Side-chain changes in a minibinder against thymidylate kinase

The starting design was a 63-residue helical minibinder set against a largely helical patch of thymidylate kinase from Alkalispirochaeta.

Target sequence: MPHLSRSEDVWPDFIVFEGLDGAGTTTQAQRLTEYLGREGQAEFTCEPTDFATGTVIRRLLKGPEYVRPETLALLFAADRNEHLFRPNQGIKDRLAAGHVVVCDRYLFSSLAYQGYLAETGLVERLNAGFPLPQHLFFIDTSLDEAHRRISLREERDSLETREIQEQVALRYRRVIRDFSLLPPVQRGDMKIHTLSGDRSEDDIFHDVLAALSLEEHRPEGGT

Starting design: MSEEEEKDRFMDLIYRILIRFVEEMRERVRKNGGSEETIEHVEELYELVQEKYEEFKESKKRR

Predicted complex (target, then binder):
Amino acid sequence: MPHLSRSEDVWPDFIVFEGLDGAGTTTQAQRLTEYLGREGQAEFTCEPTDFATGTVIRRLLKGPEYVRPETLALLFAADRNEHLFRPNQGIKDRLAAGHVVVCDRYLFSSLAYQGYLAETGLVERLNAGFPLPQHLFFIDTSLDEAHRRISLREERDSLETREIQEQVALRYRRVIRDFSLLPPVQRGDMKIHTLSGDRSEDDIFHDVLAALSLEEHRPEGGT
Amino acid sequence: MSEEEEKDRFMDLIYRILIRFVEEMRERVRKNGGSEETIEHVEELYELVQEKYEEFKESKKRR
């Protein structure tokens, strides 16, 4: 398959969290945002967004309206475009205003969850023009642990959910590998951090801080 | 408003979002350039979304 060229533009202070459903990406992104906000300006955001485009996606995911998978992939890309470039509220303008932006899910989610679409390369083409984060955290959760976390939430679909998560996990690993080979990562402009997700929230968060060369500076009180 | 009218309004909103997005993609590629392959794919996507919106509008009129 011919590989389409993609943007190699890396945005400083743009941090993304990725992982399977149940991997704890939202928790880690929120914790990092709170930590960074103690000493500076930090913002949490997520995709789908809370803009009109993201609201449409959330409504579709709840049902019962049906759209084809290609239409959904287009909607996610459209929401991402608003997320990045919406005047004043978009990630670009927030970064320019001096914020660190911590984003729960980004184009890597589209590549992993939607990359099975019949038209080869559609999701890649839709997302090729978007910038890259300075830091990508992939929380790599084992299939067994992801299934356990998901099964606690949904009783009837655990087998089908397991098969879906197996395919998404394979695609995530391919996505991470492919991006690790890009010049921005090879030069060190973009950092990819793969962290085991089979640990406690606290252990994962400590590794997030260590990866950014940020460690707790407050010693325990006189113990 | 009937449930069918609400669904039609929702689908129309979806298409307007997609039209706006593909128009922005097309303009960005035309201004900044790109590989011939990228330009071709963006133009094909633009045309496809335009065609699907027209089909939706025609099907709505027939109901």

The binder's first helix made most of the contacts. Its F10, M11, L13, I14, I17, L18 and F21 lay along a mostly nonpolar stretch of the target that included V56, L60, V67, L74, L75 and A78, while its E24 and R28 hydrogen-bonded to target N81. From the second helix, H41 rested against target R125 and L45 against target L74. All structures and binding outcomes described here were computed, and none was measured. Each round changed binder residues in the current lead, the best design up to that point, and was judged against it.

The first round, I14->N/F21->Y, greatly reduced predicted binding, and the variant could not be placed reliably on the target. I14 had nestled against target V56, L60 and L75, and F21 against target A77, A78, N81 and F130. Both changes brought polar groups to largely nonpolar surfaces, where shedding water is costly, so either could have been responsible.

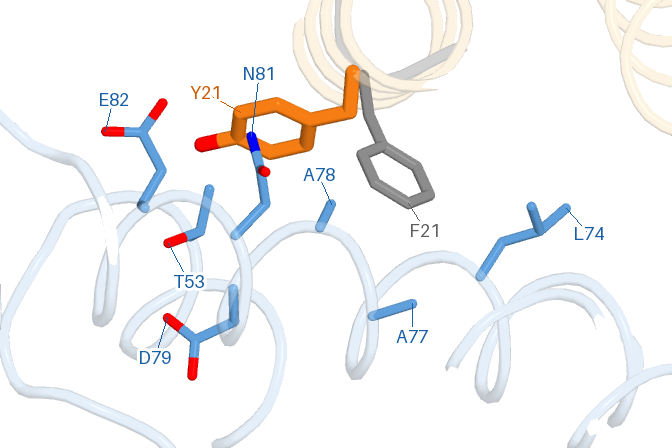
F21->Y laid onto the earlier design's pose near target A77, A78 and N81, with the old side chain gray, the new one orange and target residues blue. Only one of the repeated predictions is pictured each time, with dashes for its possible hydrogen bonds; the text counts only contacts that most of the models share.

F10->A/L13->R made a much poorer predicted binder, with no dependable bound arrangement. The F10 ring had covered target V56, R59, L60 and E65, and L13 had also touched V56. Alanine removed the ring, while arginine brought a positive charge to a patch that already held target R59. Their separate effects could not be distinguished.

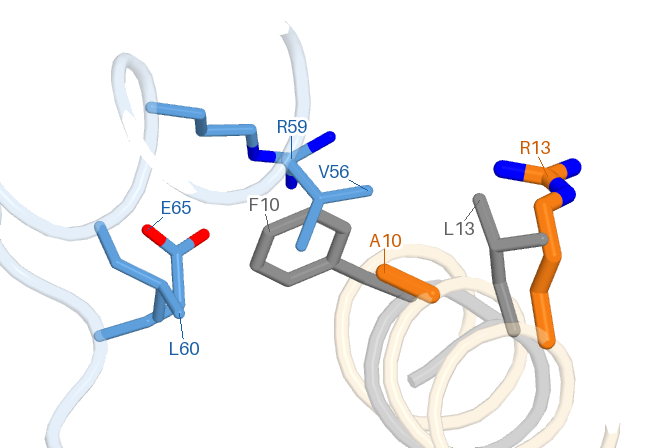
F10->A/L13->R laid onto the earlier design's pose, with target V56, R59, L60 and E65.

In round three, M25->R improved predicted binding and became the current lead. Methionine at this first-helix position had made no lasting contact. Arginine lay against target L126 and hydrogen-bonded to its backbone, a natural role for a long side chain tipped with hydrogen-bond donors. Binder R20 also gained a salt bridge with target E82, which may have contributed.

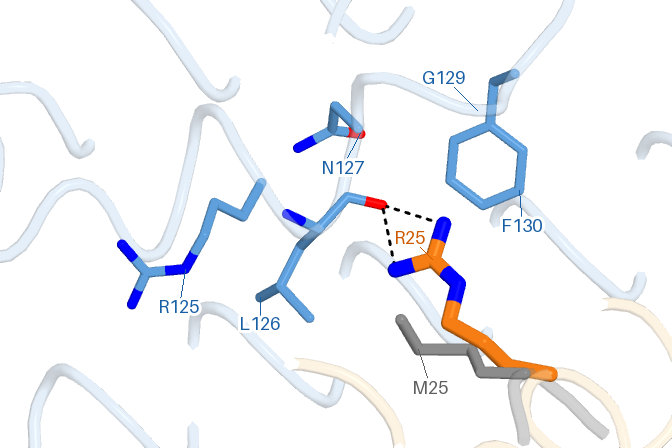
M25->R beside target R125, L126 and F130.

R20->H, applied to this new lead, underperformed it badly in silico. Histidine, shorter and mostly uncharged, only grazed target E82, where arginine had formed the salt bridge. Binder R25 also moved from target L126 to the backbone of A128, and binder H41 lost a hydrogen bond to target R125. The loss may therefore have reflected a wider shift as well as the missing charge.

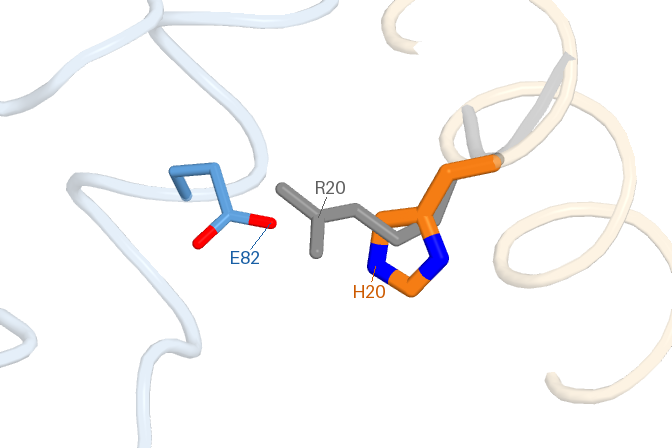
R20->H beside target E82.

Round five combined R28->W/H41->L, which was predicted to weaken binding severely and left the binder's position uncertain. In the lead, R28 hydrogen-bonded to target N81 and lay against F85, while H41 both touched and hydrogen-bonded to target R125. Trading these polar side chains for hydrophobic ones plausibly sacrificed the bonds, although neither change was tested alone.

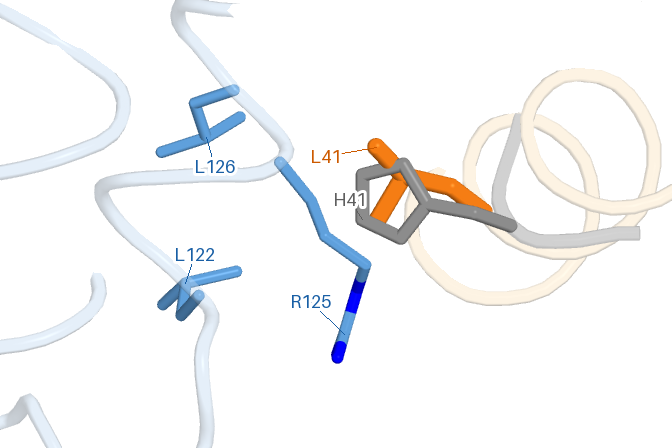
H41->L beside target L122, R125 and L126.

With L48->W/K52->Q, predicted binding improved, and both changes were carried forward. Neither second-helix position had previously held a stable contact. The broad tryptophan ring now reached target E70 and L74, and the glutamine hydrogen-bonded to target R68, whose positive charge would not have suited lysine. The pair seemed to extend the interface, though the credit could not be divided. The gain came despite loss of the bridge between binder R20 and target E82.

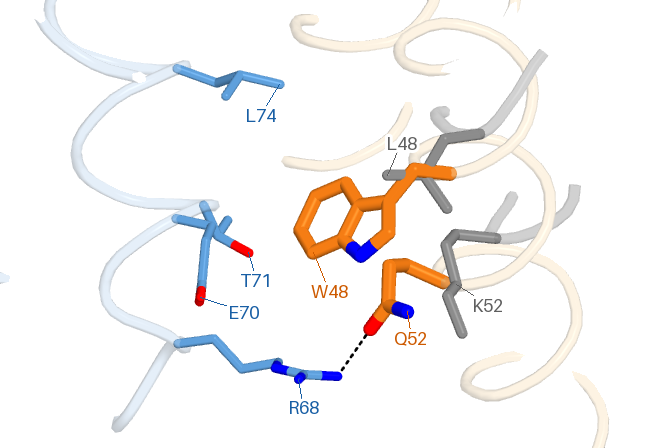
L48->W/K52->Q with target R68, E70, T71 and L74.

Round seven, I14->S/H41->W, gave a far poorer predicted binder. The small, polar serine scarcely reached target V56 and L75 and no longer met L60, all of which isoleucine had covered. Tryptophan at 41 lay against target R125 and L126 but lacked histidine's hydrogen bond. An underfilled hydrophobic site at 14 was a likely cause, although the bulky tryptophan could not be ruled out.

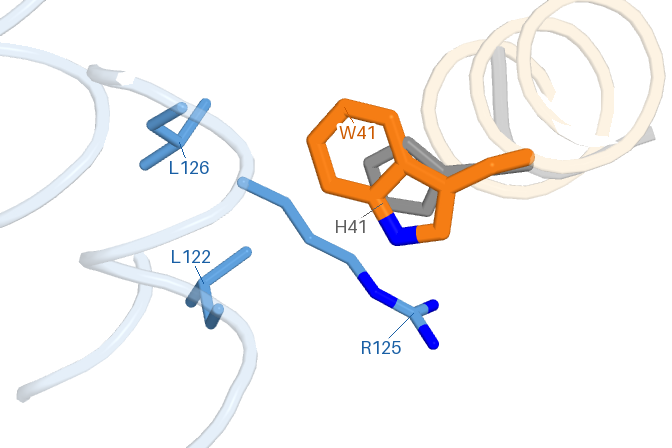
H41->W beside target L122, R125 and L126.

H41->F on its own left predicted binding essentially unchanged and was not kept. Phenylalanine gave up the hydrogen bond to target R125 but spread across L122, R125 and L126, so added nonpolar contact may have paid for the lost bond. This tolerance suggested that the partner changes mattered more in rounds five and seven, though leucine and tryptophan need not behave like phenylalanine.

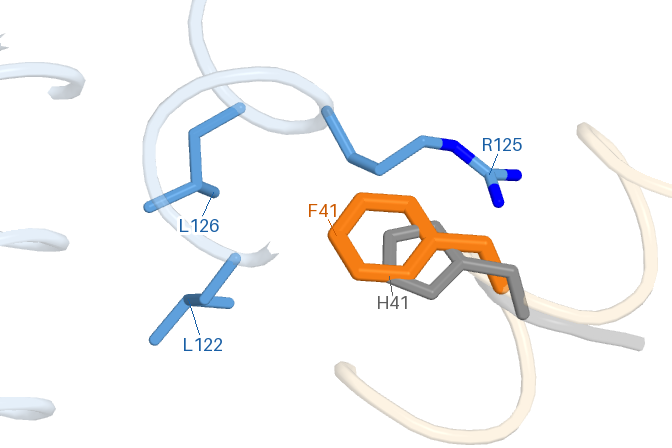
H41->F with target L122, R125 and L126.

In round nine, R25->M restored the original residue and sharply reduced predicted binding. Methionine could not donate arginine's hydrogen bond to the backbone of target L126 and only brushed that residue. The bond between binder H41 and target R125 disappeared too. Together with round three, this suggested that arginine helped secure this end of the interface.

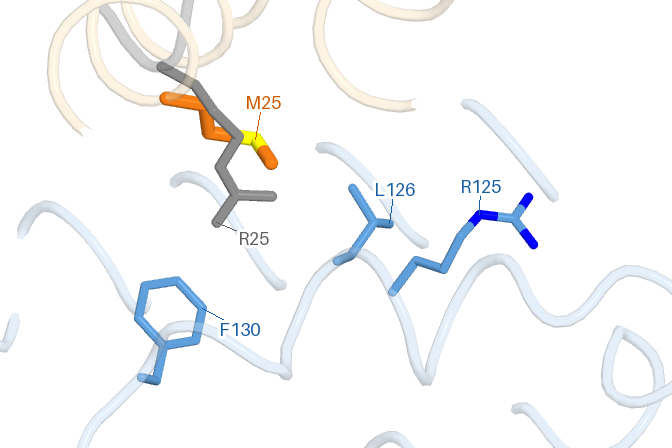
R25->M near target R125, L126 and F130.

L18->R/L45->Q was predicted to weaken binding greatly, and no credible complex emerged. The two leucines had met target L74 from different helices, with L18 also touching target L75 and L45 touching target L126. A charged and a polar side chain were presumably ill suited to this cluster of leucines.

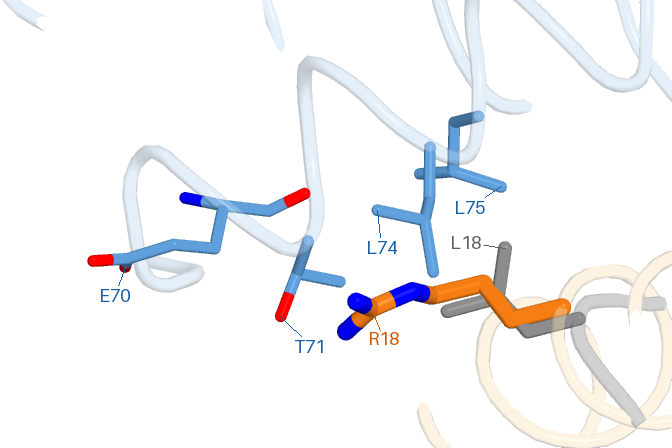
L18->R from the paired change, laid onto the earlier design's pose near target T71, L74 and L75.

Round eleven tested L18->R alone, and it too underperformed the current lead by a wide margin in silico. Again the binder found no reliable placement. Arginine at 18 was thus enough to disrupt the modelled complex, probably because it forced a charge against target L74 and L75. The effect of glutamine at 45 remained unknown.

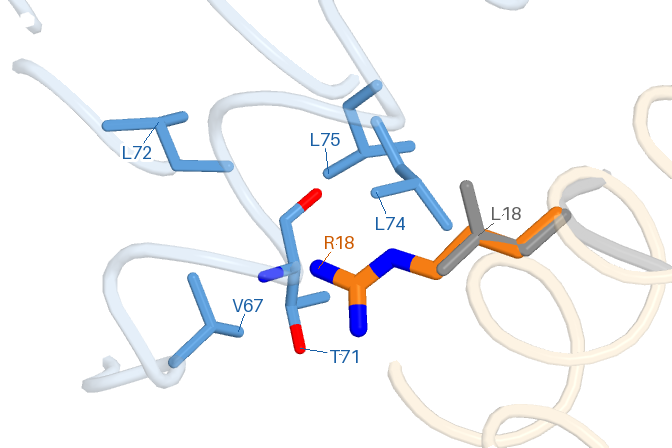
L18->R laid onto the earlier design's pose near target V67, L74 and L75.

Predicted binding was also greatly reduced by L13->E/R25->M. Glutamate still lay against target V56, as leucine had, whereas methionine made no persistent contact in place of the bond to the target L126 backbone. Binder F21 gained contact with target L74. Since R25->M alone had already caused a large loss, this round revealed little about glutamate at 13.

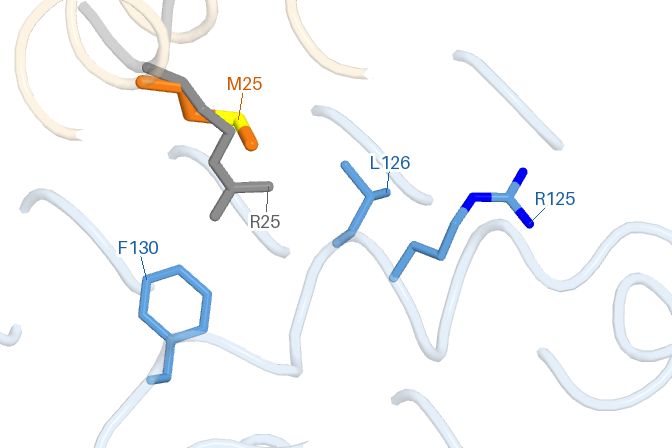
R25->M from the paired change, near target R125, L126 and F130.

F21->E, in round thirteen, produced a much poorer predicted binder whose position could not be established. The phenylalanine ring had lain over target A77, A78 and N81, where the small alanines leave room for a broad nonpolar group. Glutamate probably covered this surface poorly and brought a negative charge near target E82.

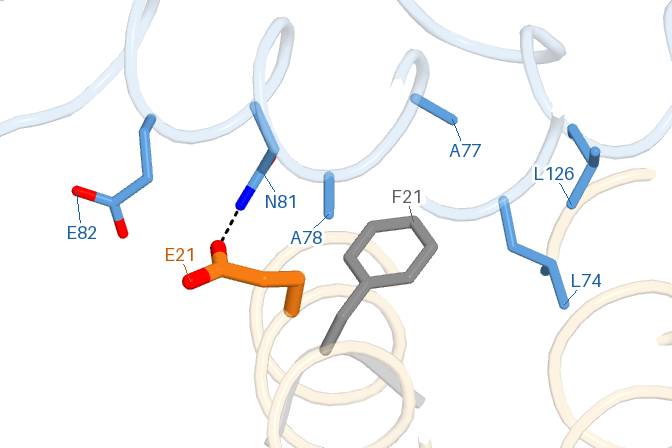
F21->E with target A77, A78, N81 and E82.

The variant L18->V/F21->Y fell far below the current lead in silico and also lacked a trustworthy placement. Valine shortened the side chain that had reached target L74 and L75, and tyrosine added a hydroxyl to the ring over target A77 and A78. Even these modest changes were not tolerated together, which suggested a close fit. Tyrosine at 21 had appeared only in pairs, so its own effect stayed unresolved.

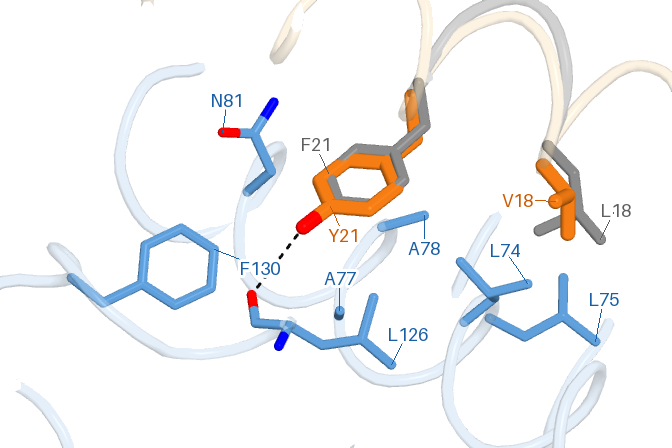
L18->V/F21->Y with target L74, L75, A77 and A78.

In round fifteen, L45->I outperformed the current lead in silico and replaced it. Leucine had touched target L74 and L126, while isoleucine kept only L74. However, binder F21 now reached target L74, and binder H41 reached target L126. Moving the branch closer to the backbone may have let these neighbours settle more closely, since the contacts of residue 45 alone did not explain the gain.

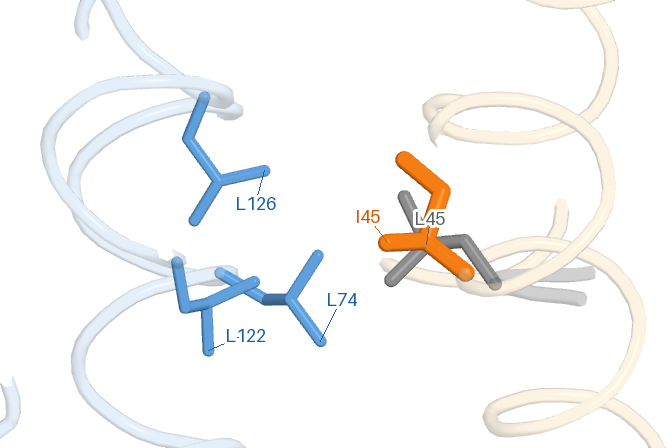
L45->I with target L74, L122 and L126.

F21->P was predicted to weaken binding drastically, leaving no convincing bound structure. It removed a ring that by then spanned target L74, A77, A78 and N81. Proline also lacks the backbone hydrogen that a helix needs, so it may have distorted the binder's main contact helix as well.

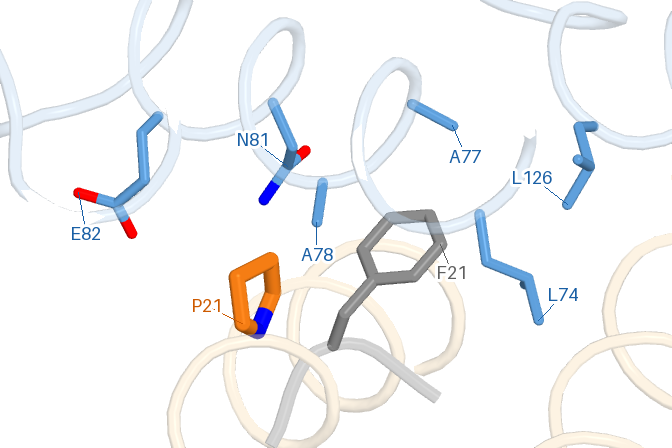
F21->P with target L74, A77, A78 and N81.

Round seventeen, I17->V, reduced predicted binding by a large margin. Isoleucine had rested on target T53 and V56, whereas valine, one carbon shorter, only skimmed T53 and A78. Binder F21, H41 and W48 lost contact with target L74, L126 and R68, respectively, although binder R25 and R28 formed new hydrogen bonds. The extra reach of isoleucine apparently helped to seat the whole helix.

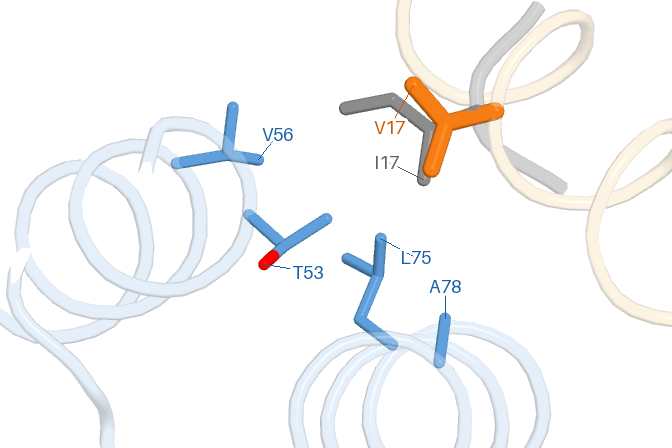
I17->V with target T53, V56 and A78.

L13->K/E24->L made no appreciable difference to predicted binding, and the current lead was retained. Lysine preserved leucine's contact with target V56, presumably through its hydrocarbon stem. Leucine at 24 lost glutamate's hydrogen bond to target N81 but also removed a negative charge close to target E82. Those effects may have cancelled, as might the effects of the two changes themselves.

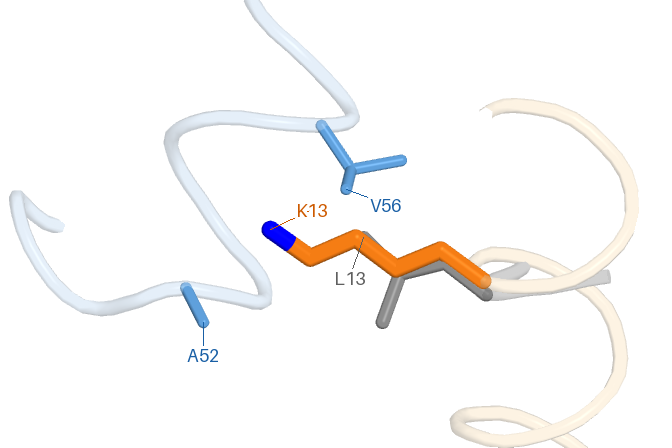
L13->K beside target A52 and V56.

The best design overall was the one from round fifteen, which carried M25->R/L45->I/L48->W/K52->Q and was a far better predicted binder than the start.

Final design: MSEEEEKDRFMDLIYRILIRFVEERRERVRKNGGSEETIEHVEEIYEWVQEQYEEFKESKKRR

In its confidently modelled interface, binder W48 lay against target R68, E70, T71 and L74, and binder E6 and R20 formed salt bridges with target R59 and E82. The hydrogen bond from binder Q52 was no longer among the contacts.

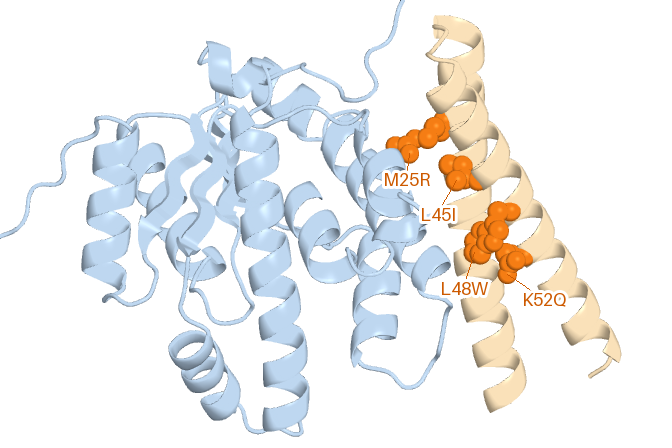
The whole final complex, with the target pale blue, the binder pale orange and side chains that differ from the start as orange spheres.

For this target, the predictions favored a closely fitted hydrophobic face on the binder's first helix: isoleucine at 17 against target T53 and V56, leucine at 18 against target L74 and L75, and phenylalanine at 21 over target A77 and A78. F10 and I14 appeared to belong to the same face, on the evidence of paired changes. Around it, the predictions favored arginine at 25 for the target L126 backbone and arginine over histidine at 20, near target E82. On the second helix they favored isoleucine at 45 and, as a pair, tryptophan at 48 with glutamine at 52. Position 41 accepted histidine or phenylalanine, and positions 13 and 24 tolerated lysine and leucine together. The changes to avoid, by these predictions, were charge at 18 or 21, proline at 21, a return to methionine at 25, and shortening within the hydrophobic face, even by a single carbon at 17.